Mutating a nanobody against a Methanothrix AsnC/Lrp protein

The starting design is a 120-residue nanobody that sits across the strands and neighboring loops of its target, an AsnC/Lrp ligand binding domain-containing transcription regulator from an unclassified Methanothrix.

Starting design: QVQLQESGGGLVQAGGSLRLSCAASGSISSINLMGWYRQAPGKQRELVAAIFSAENIYYANSVKGRFTISRDNAANTVYLQMNSLKPEDTAVYYCNVIPIPRNRPSEQYWGQGTQVTVSS

Target: MLLPVGEKYMVIGLTMIKVRPGYERSAYSDLQKRPEVRDVYRLFGEYNFFLVMQAEGKGKFNQILKEIKDEELVIKTGPVMLTKDNDFANVAAAKTEHAVAIG

A model of the two together, with the target as the first chain:
């Protein structure tokens, strides 16, 4: 069976969140249930979690981030580090075909 | 597998400077997050600085204005320039890399740590 090739544009971004003290375990569980939250890492200090998020386009990414920020347990979010289309090309950029940016 | 090699730690007087380096080797995706964490005795490991690109950098409030993170993508190396060091900066500093592959989950890699000691 031959499936079509032509994936939608995906944005990968990173951010951090701080949750109410005492709610870290439930927040961890809730974050992992979100399909757009690809990875969750425990932090200590200013933030509780480091999130790797992935979504179809910047609009969807920002929508999901807003939903997380608006959750009752989340008291703040850190800066957002977002990929751009050309981020995959900037390694060895002068001599490498940009066709490899898909992977 | 990704392997990380830190260097540049040591003993320095308060007000001094150190420059940490961490070279990553092995198969890593071209998109990756590099960072520095530290752990002081009796405390938990905390994020100090992270760099995704020249435009996407995070610093913990305790180090803003004193530390500068940078990276050399051709060498897969991340640096931490630490200026105006304080005794409170004394810790083991750990390099961290999170490769961000397009179509599979990320994996987190850690260096072995390098000791930074700031005497008063």
């Amino acid at each position: 069976m031959l499936l079509p090739v032509g994936e939608k544009y995906m944005v990968i971004g990173l951010t951090m969140i701080k949750v109410r003290p005492g709610y870290e375990r439930s927040a961890y569980s809730d974050l992992q249930k979100r399909p757009e939250v690809r990875d969750v890492y425990r932090l200590f200090g200013e933030y509780n979690f480091f999130l790797v998020m992935q979504a179809e386009g910047k609009g969807k990414f920002n929508q999901i981030l807003k939903e997380i920020k608006d959750e009752e347990l989340v008291i703040k979010t850190g800066p957002v580090m977002l990929t751009k289309d050309n981020d995959f090309a900037n390694v060895a950029a002068a001599k490498t075909e940009h066709a490899v940016a898909i992977g | 597998q990704v392997q990380l090699q830190e260097s540049g730690g040591g003993l320095v007087q308060a007000g001094g400077s150190l420059r940490l380096s961490c070279a990553a080797s092995g198969s890593i995706s071209s998109i990756n997050l590099m960072g520095w964490y530290r752990q002081a005795p009796g405390k938990q490991r905390e994020l100090v600085a992270a760099i995704f690109s020249a435009e996407n950098i995070y610093y913990a409030n305790s180090v803003k204005g004193r530390f500068t993170i940078s990276r050399d993508n051709a060498a897969n190396t991340v640096y931490l320039q630490m200026n105006s060091l304080k005794p409170e900066d004394t810790a083991v500093y750990y390099c961290n890399v999170i490769p961000i592959p397009r179509n599979r989950p990320s994996e987190q890699y850690w260096g072995q740590g390098t000791q930074v000691t700031v005497s008063s």

Numbering runs sequentially along each chain, without an antibody scheme. Every structure here is computed, so read each effect on binding as a prediction rather than a measurement.

Of the nanobody's three binding loops, CDR1 rests L33 on target L14 and F50. CDR2 sets F52 against target L14 and the M81 to T83 loop, and Y58 against target M16, Y47 and P79. CDR3 covers the strands with I98 and I100, while its S106 hydrogen bonds to target R38 and D39. Each design is made from the best so far, called the parent.

Problem: Does the design with I57V and S106D gain or lose affinity?

Solution: It is predicted to lose affinity, and it finds no reliable pose. The parent's S106 hydrogen bonds to target D39, so an aspartate may be repelled there, though I57V could contribute.

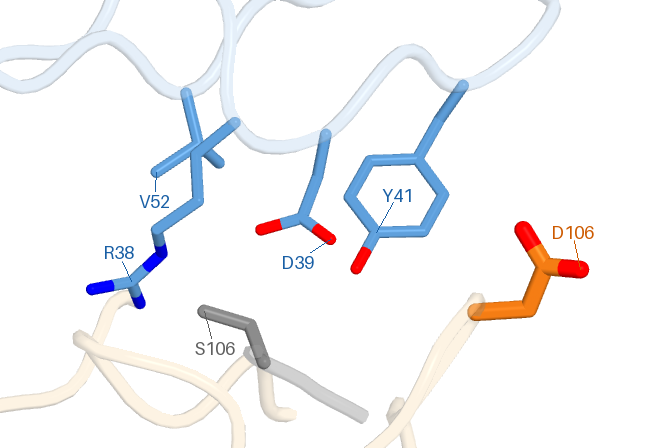
S106D laid onto the parent's pose near target R38 and D39, with the old side chain gray, the new one orange and target residues blue. Only one of the repeated predictions is pictured each time, with dashes for its possible hydrogen bonds; some don't hold up in repeat predictions, and the text doesn't count them.

Problem: Do F52M and Y58A weaken or strengthen the nanobody's grip?

Solution: They weaken the modeled grip. M52 keeps most of the phenylalanine's contacts, but A58 gives up the packing on target M16 and Y47 and a hydrogen bond to target E46. The missing tyrosine is the likelier cause.

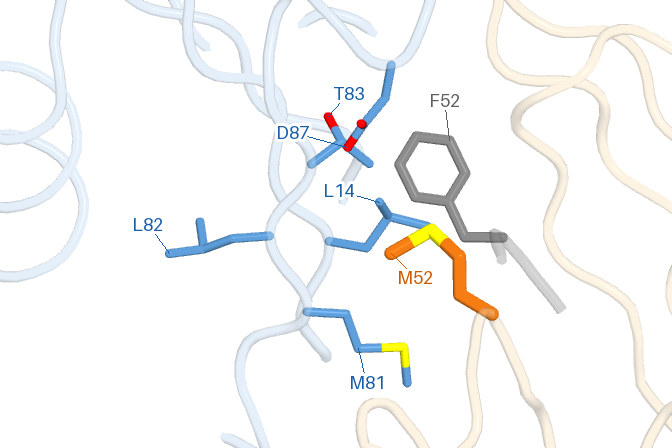
F52M beside target L14, M81, L82 and T83.

Problem: How does I98L change affinity?

Solution: It is predicted to raise it, and this design becomes the parent. Isoleucine touches target Y41 and F50, while leucine keeps only the tyrosine. The contacts do not explain the gain; the different branching may simply fit better.

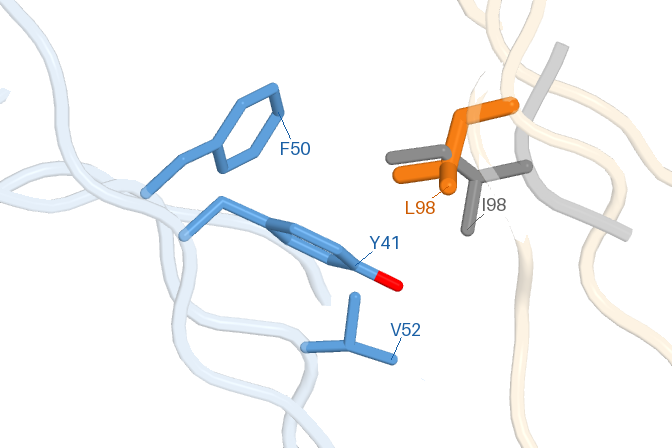
I98L beside target Y41, F50 and V52.

Problem: Up, down or flat: where does binding go with L33I and R102N?

Solution: Down, by prediction. I33 keeps target L14 but loses target F50, and N102 drops the arginine's faint contacts. Binder F52 and Y58 also leave target M81, suggesting looser packing overall.

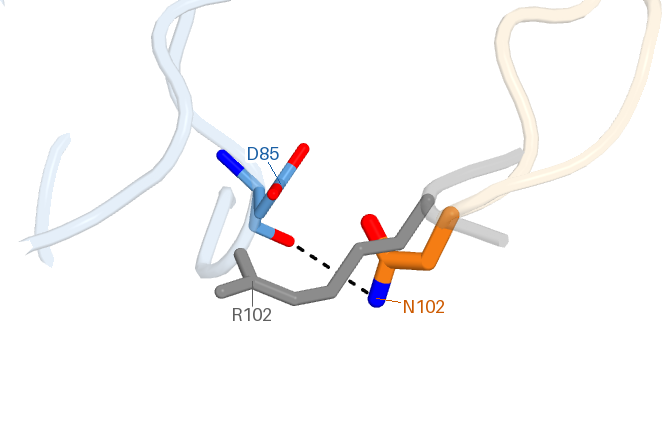
R102N near target D85, with the parent laid onto the new pose.

Problem: Compared with the parent, do F52T and I100L improve binding?

Solution: Yes, computed binding improves, and both are carried forward. T52 gives up target L14 but lies along target M81 to T83 and adds a hydrogen bond to the target's L82 backbone. L100 keeps target I12 and trades target L14 for V52 and T83. A small hydroxyl side chain plausibly suits exposed loop backbone, and leucine the nonpolar strands, but their shares cannot be separated.

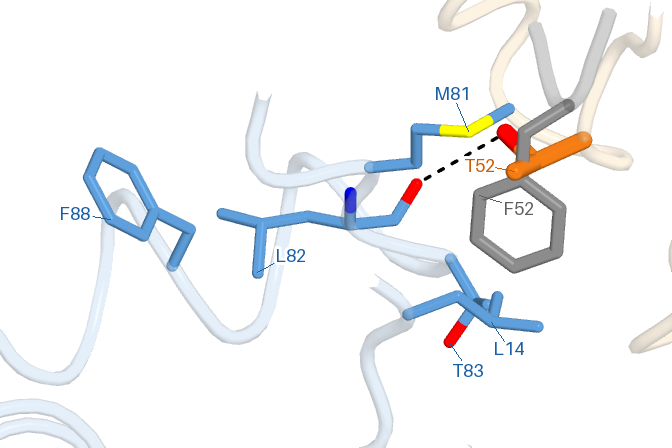
F52T beside target L14, M81, L82 and T83.

Problem: Does the S106N design gain or lose affinity?

Solution: It loses predicted affinity. Serine's hydrogen bonds to target R38 and D39 give way to a backbone bond to the latter, and binder P101 lets go of target R38. The longer amide apparently cannot reproduce the hydroxyl's geometry.

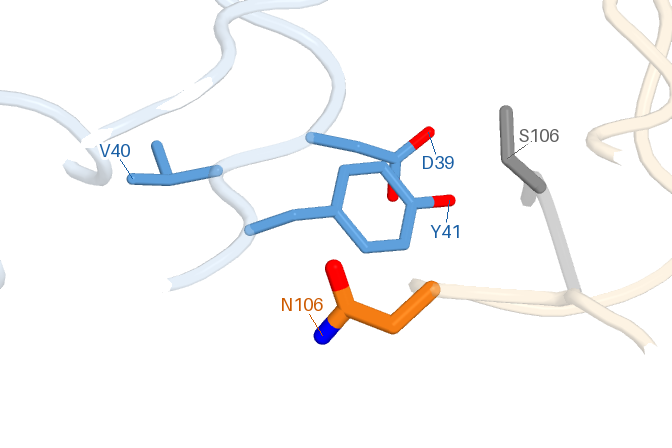
S106N near target D39, V40 and Y41, with the parent laid onto the new pose.

Problem: Is the grip weaker or stronger with T52I and L98I?

Solution: Much weaker in the model, with no dependable pose. Isoleucine at 52 lacks the hydroxyl that can bond to the target's L82 backbone, and L98I undoes an earlier gain. Both may hurt.

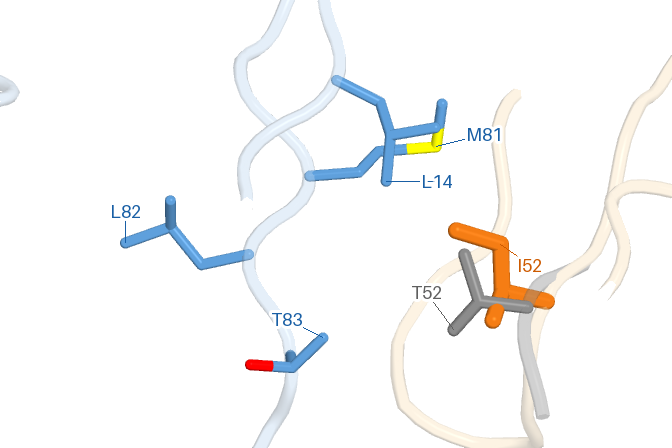
T52I beside target M81, L82 and T83.

Problem: What do N56S and Q108E do to affinity?

Solution: They are expected to lower it sharply. The pose shifts, neither S56 nor T52 bonds to the target's L82 backbone, and E108 only grazes target Y41, where glutamine packs. Serine may be too short to anchor CDR2, and the new charge may add to the damage.

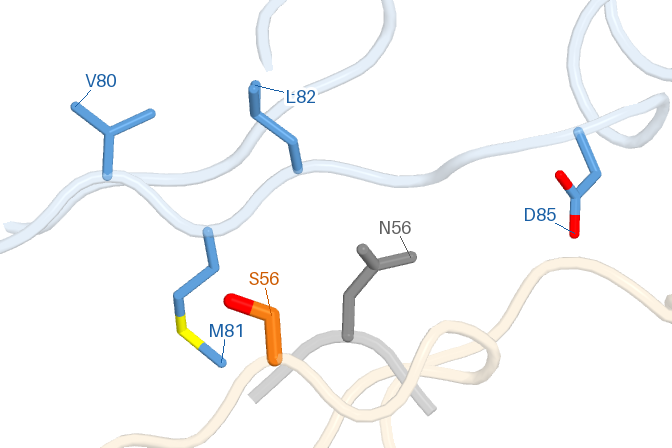
N56S beside target V80, M81 and L82.

Problem: Is binding up, down or flat with I57D and R102K?

Solution: About flat, as computed, so the parent stays. Position 57 only brushes target M81 either way, which may be why it tolerates a charge. K102 loses a backbone hydrogen bond to target Q54 but also the close approach to positive target K84, perhaps an even trade.

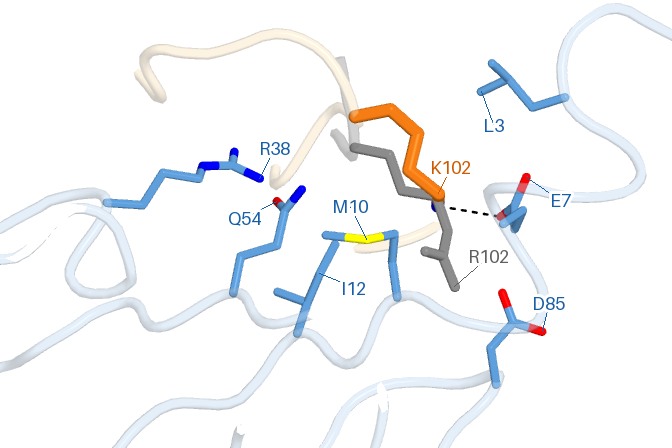
R102K near target I12, R38 and Q54.

Problem: Does the design with A50I and T52F bind better than the parent?

Solution: No, predicted binding declines steeply. Binder I50 reaches target F50, but the pose shifts and F52 holds only target T83, without the threonine's hydrogen bond. The combined bulk may push CDR2 off the target loop.

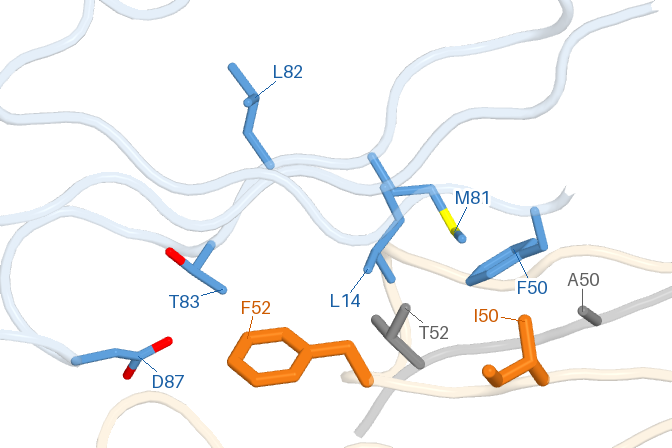
T52F and A50I near target F50, M81, L82 and T83.

Problem: Is affinity gained or lost with I31W?

Solution: Much of the predicted affinity is lost, and no convincing pose emerges. The parent's I31 rests on target T83 and K84, where tryptophan is probably too large.

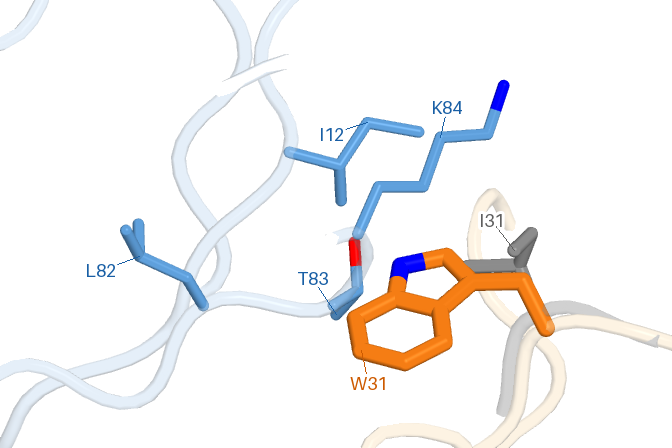
I31W laid onto the parent's pose near target L82, T83 and K84.

Problem: Does S30G weaken or strengthen the grip?

Solution: It weakens the computed grip. Neither residue steadily touches the target, yet the pose shifts, binder T52 loses its bond to target L82, and binder T52 and A54 leave target T83. Glycine's flexibility may unsettle the neighboring loop.

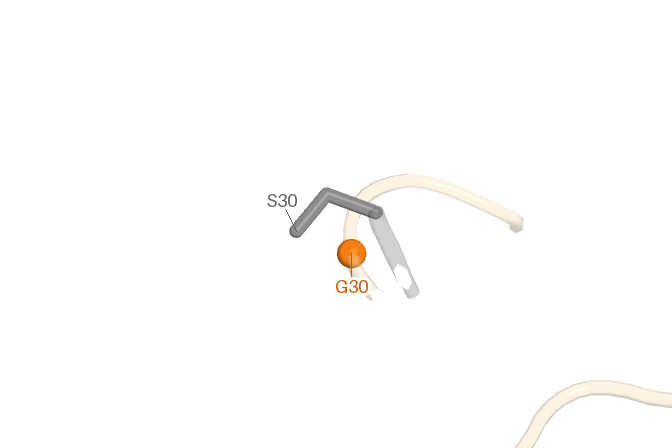
S30G with the parent laid onto the new pose and no target residue near enough to draw.

Problem: How does affinity respond to Y58Q?

Solution: It is predicted to fall greatly, and the pose becomes uncertain. Tyrosine nestles among target M16, Y47, P79 and M81, a largely nonpolar patch that a flexible amide presumably cannot cover as a ring does.

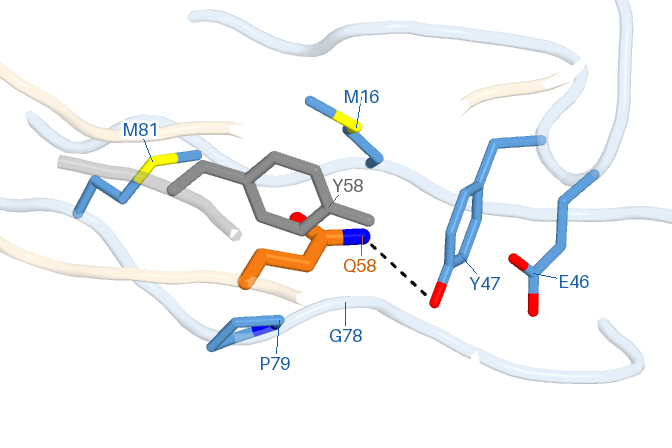
Y58Q among target M16, Y47, P79 and M81.

Problem: Up, down or flat for Y58M with P101E?

Solution: Far down in the prediction, with a different pose. M58 keeps target P79 and M81 but misses target M16 and Y47, while E101 loses the proline's backbone bond to target R38. Losing the aromatic ring and losing proline's stiffness could both matter.

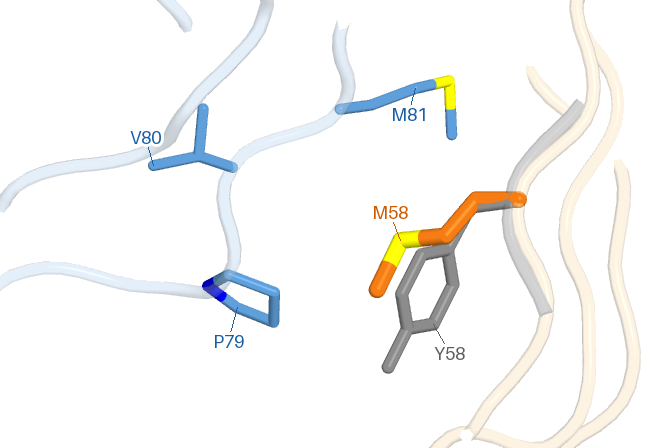
Y58M near target P79, V80 and M81, with the parent laid onto the new pose.

Problem: Do L100I and Q108E improve on the parent's binding?

Solution: No, modeled binding is far poorer. I100 trades target I12, V52 and T83 for L14, E108 slips from target Y41, and binder P101 and S106 lose hydrogen bonds to the target's R38 and D39 strand. A new salt bridge from binder R102 to target D39 evidently does not compensate. Both Q108E designs fare badly, though neither isolates it.

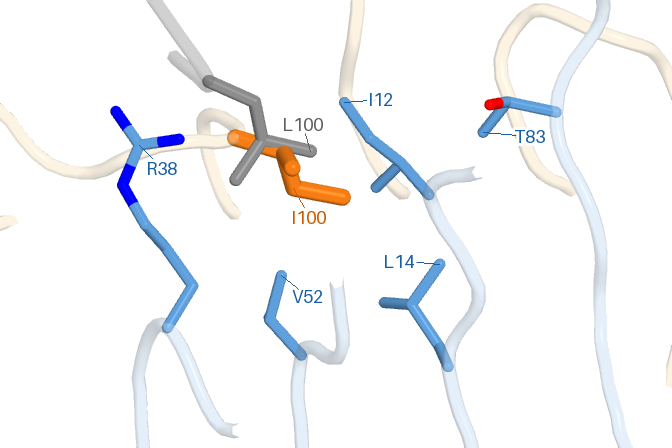
L100I among target I12, L14, V52 and T83.

Problem: Does the design with N56H and L98D gain or lose affinity?

Solution: It is expected to lose affinity, and it binds in another pose. H56 leaves target M81 and L82 for L14, and D98 leaves target Y41 for R42. These contacts seem poor replacements for the loop hydrogen bond and the leucine's nonpolar packing.

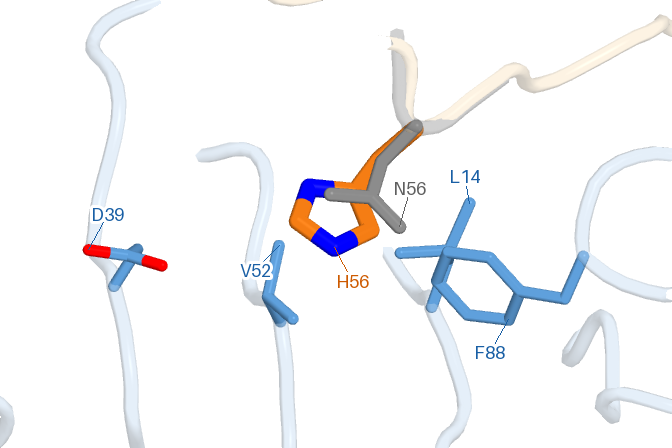
N56H near target L14, D39 and V52, with the parent laid onto the new pose.

Problem: Do I31S and R102L loosen or tighten the grip?

Solution: They tighten the predicted grip, and this design becomes the parent. S31 only skims target T83 and K84, where isoleucine packs. L102 removes a positive charge near target K84 and settles on target I12 and Q54, while binder N103 gains a backbone bond to target Q54. Less repulsion and more packing could explain the gain, though the smaller residue at 31 may help too.

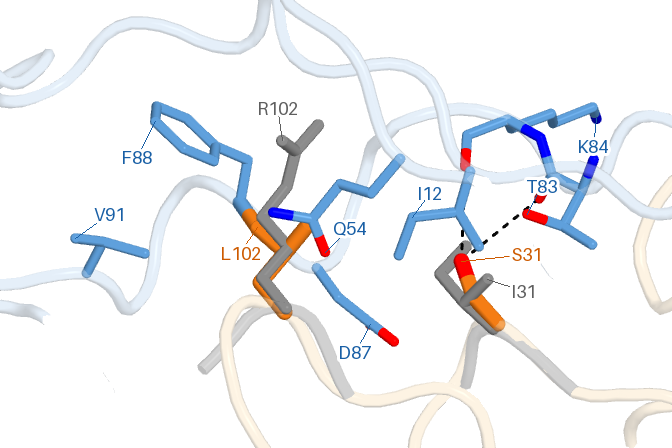
R102L and I31S near target I12, Q54, T83 and K84, with the previous parent laid onto the new pose.

Problem: How do L102F and R104Q change affinity?

Solution: They lower computed affinity greatly, leaving no trustworthy pose. Phenylalanine may not fit where leucine meets target I12 and Q54. The parent's R104 bonds to target R38 through its backbone, which glutamine could also do, but that mutation cannot be cleared.

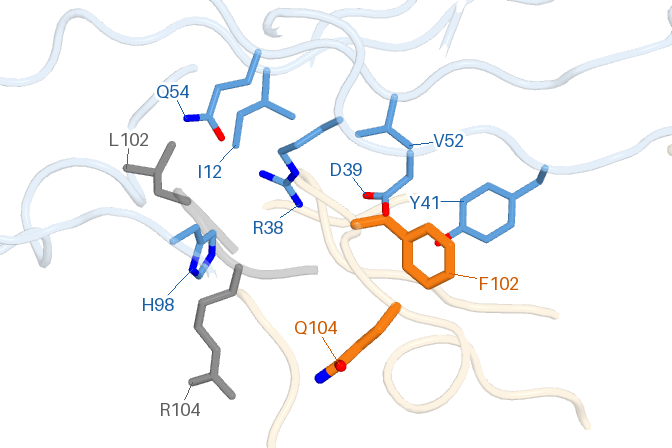
L102F and R104Q laid onto the parent's pose near target I12, R38 and Q54.

The best design overall carries I31S, F52T, I98L, I100L and R102L. It is predicted to bind far better than the start, with a confidently modeled interface.

Final design: QVQLQESGGGLVQAGGSLRLSCAASGSISSSNLMGWYRQAPGKQRELVAAITSAENIYYANSVKGRFTISRDNAANTVYLQMNSLKPEDTAVYYCNVLPLPLNRPSEQYWGQGTQVTVSS

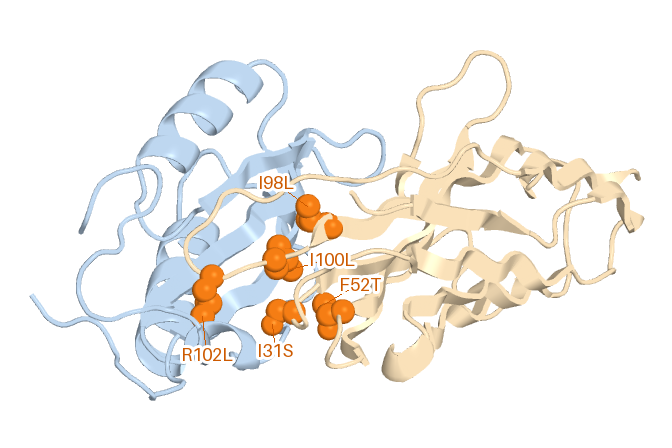
The final complex, with the target pale blue, the binder pale orange and side chains that differ from the start as orange spheres.

Along the target's M81 to T83 loop, the predictions favor compact polar side chains that bond to backbone, namely binder T52 and N56. The patch around target M16, Y47 and P79 favors the aromatic ring of binder Y58. Across the strands, they favor leucines at binder 98, 100 and 102, covering target Y41, I12, L14 and V52. The small hydroxyl of binder S106 suits target R38 and D39, with binder P101 and a neutral Q108 kept alongside.

The predictions argue against great bulk at binder 31, glycine at 30, a longer side chain at 106 and losing the ring at 58. With less certainty, because these mutations come in pairs, they also disfavor large nonpolar residues at binder 52, acids at 98, 101 or 108, and phenylalanine at 102.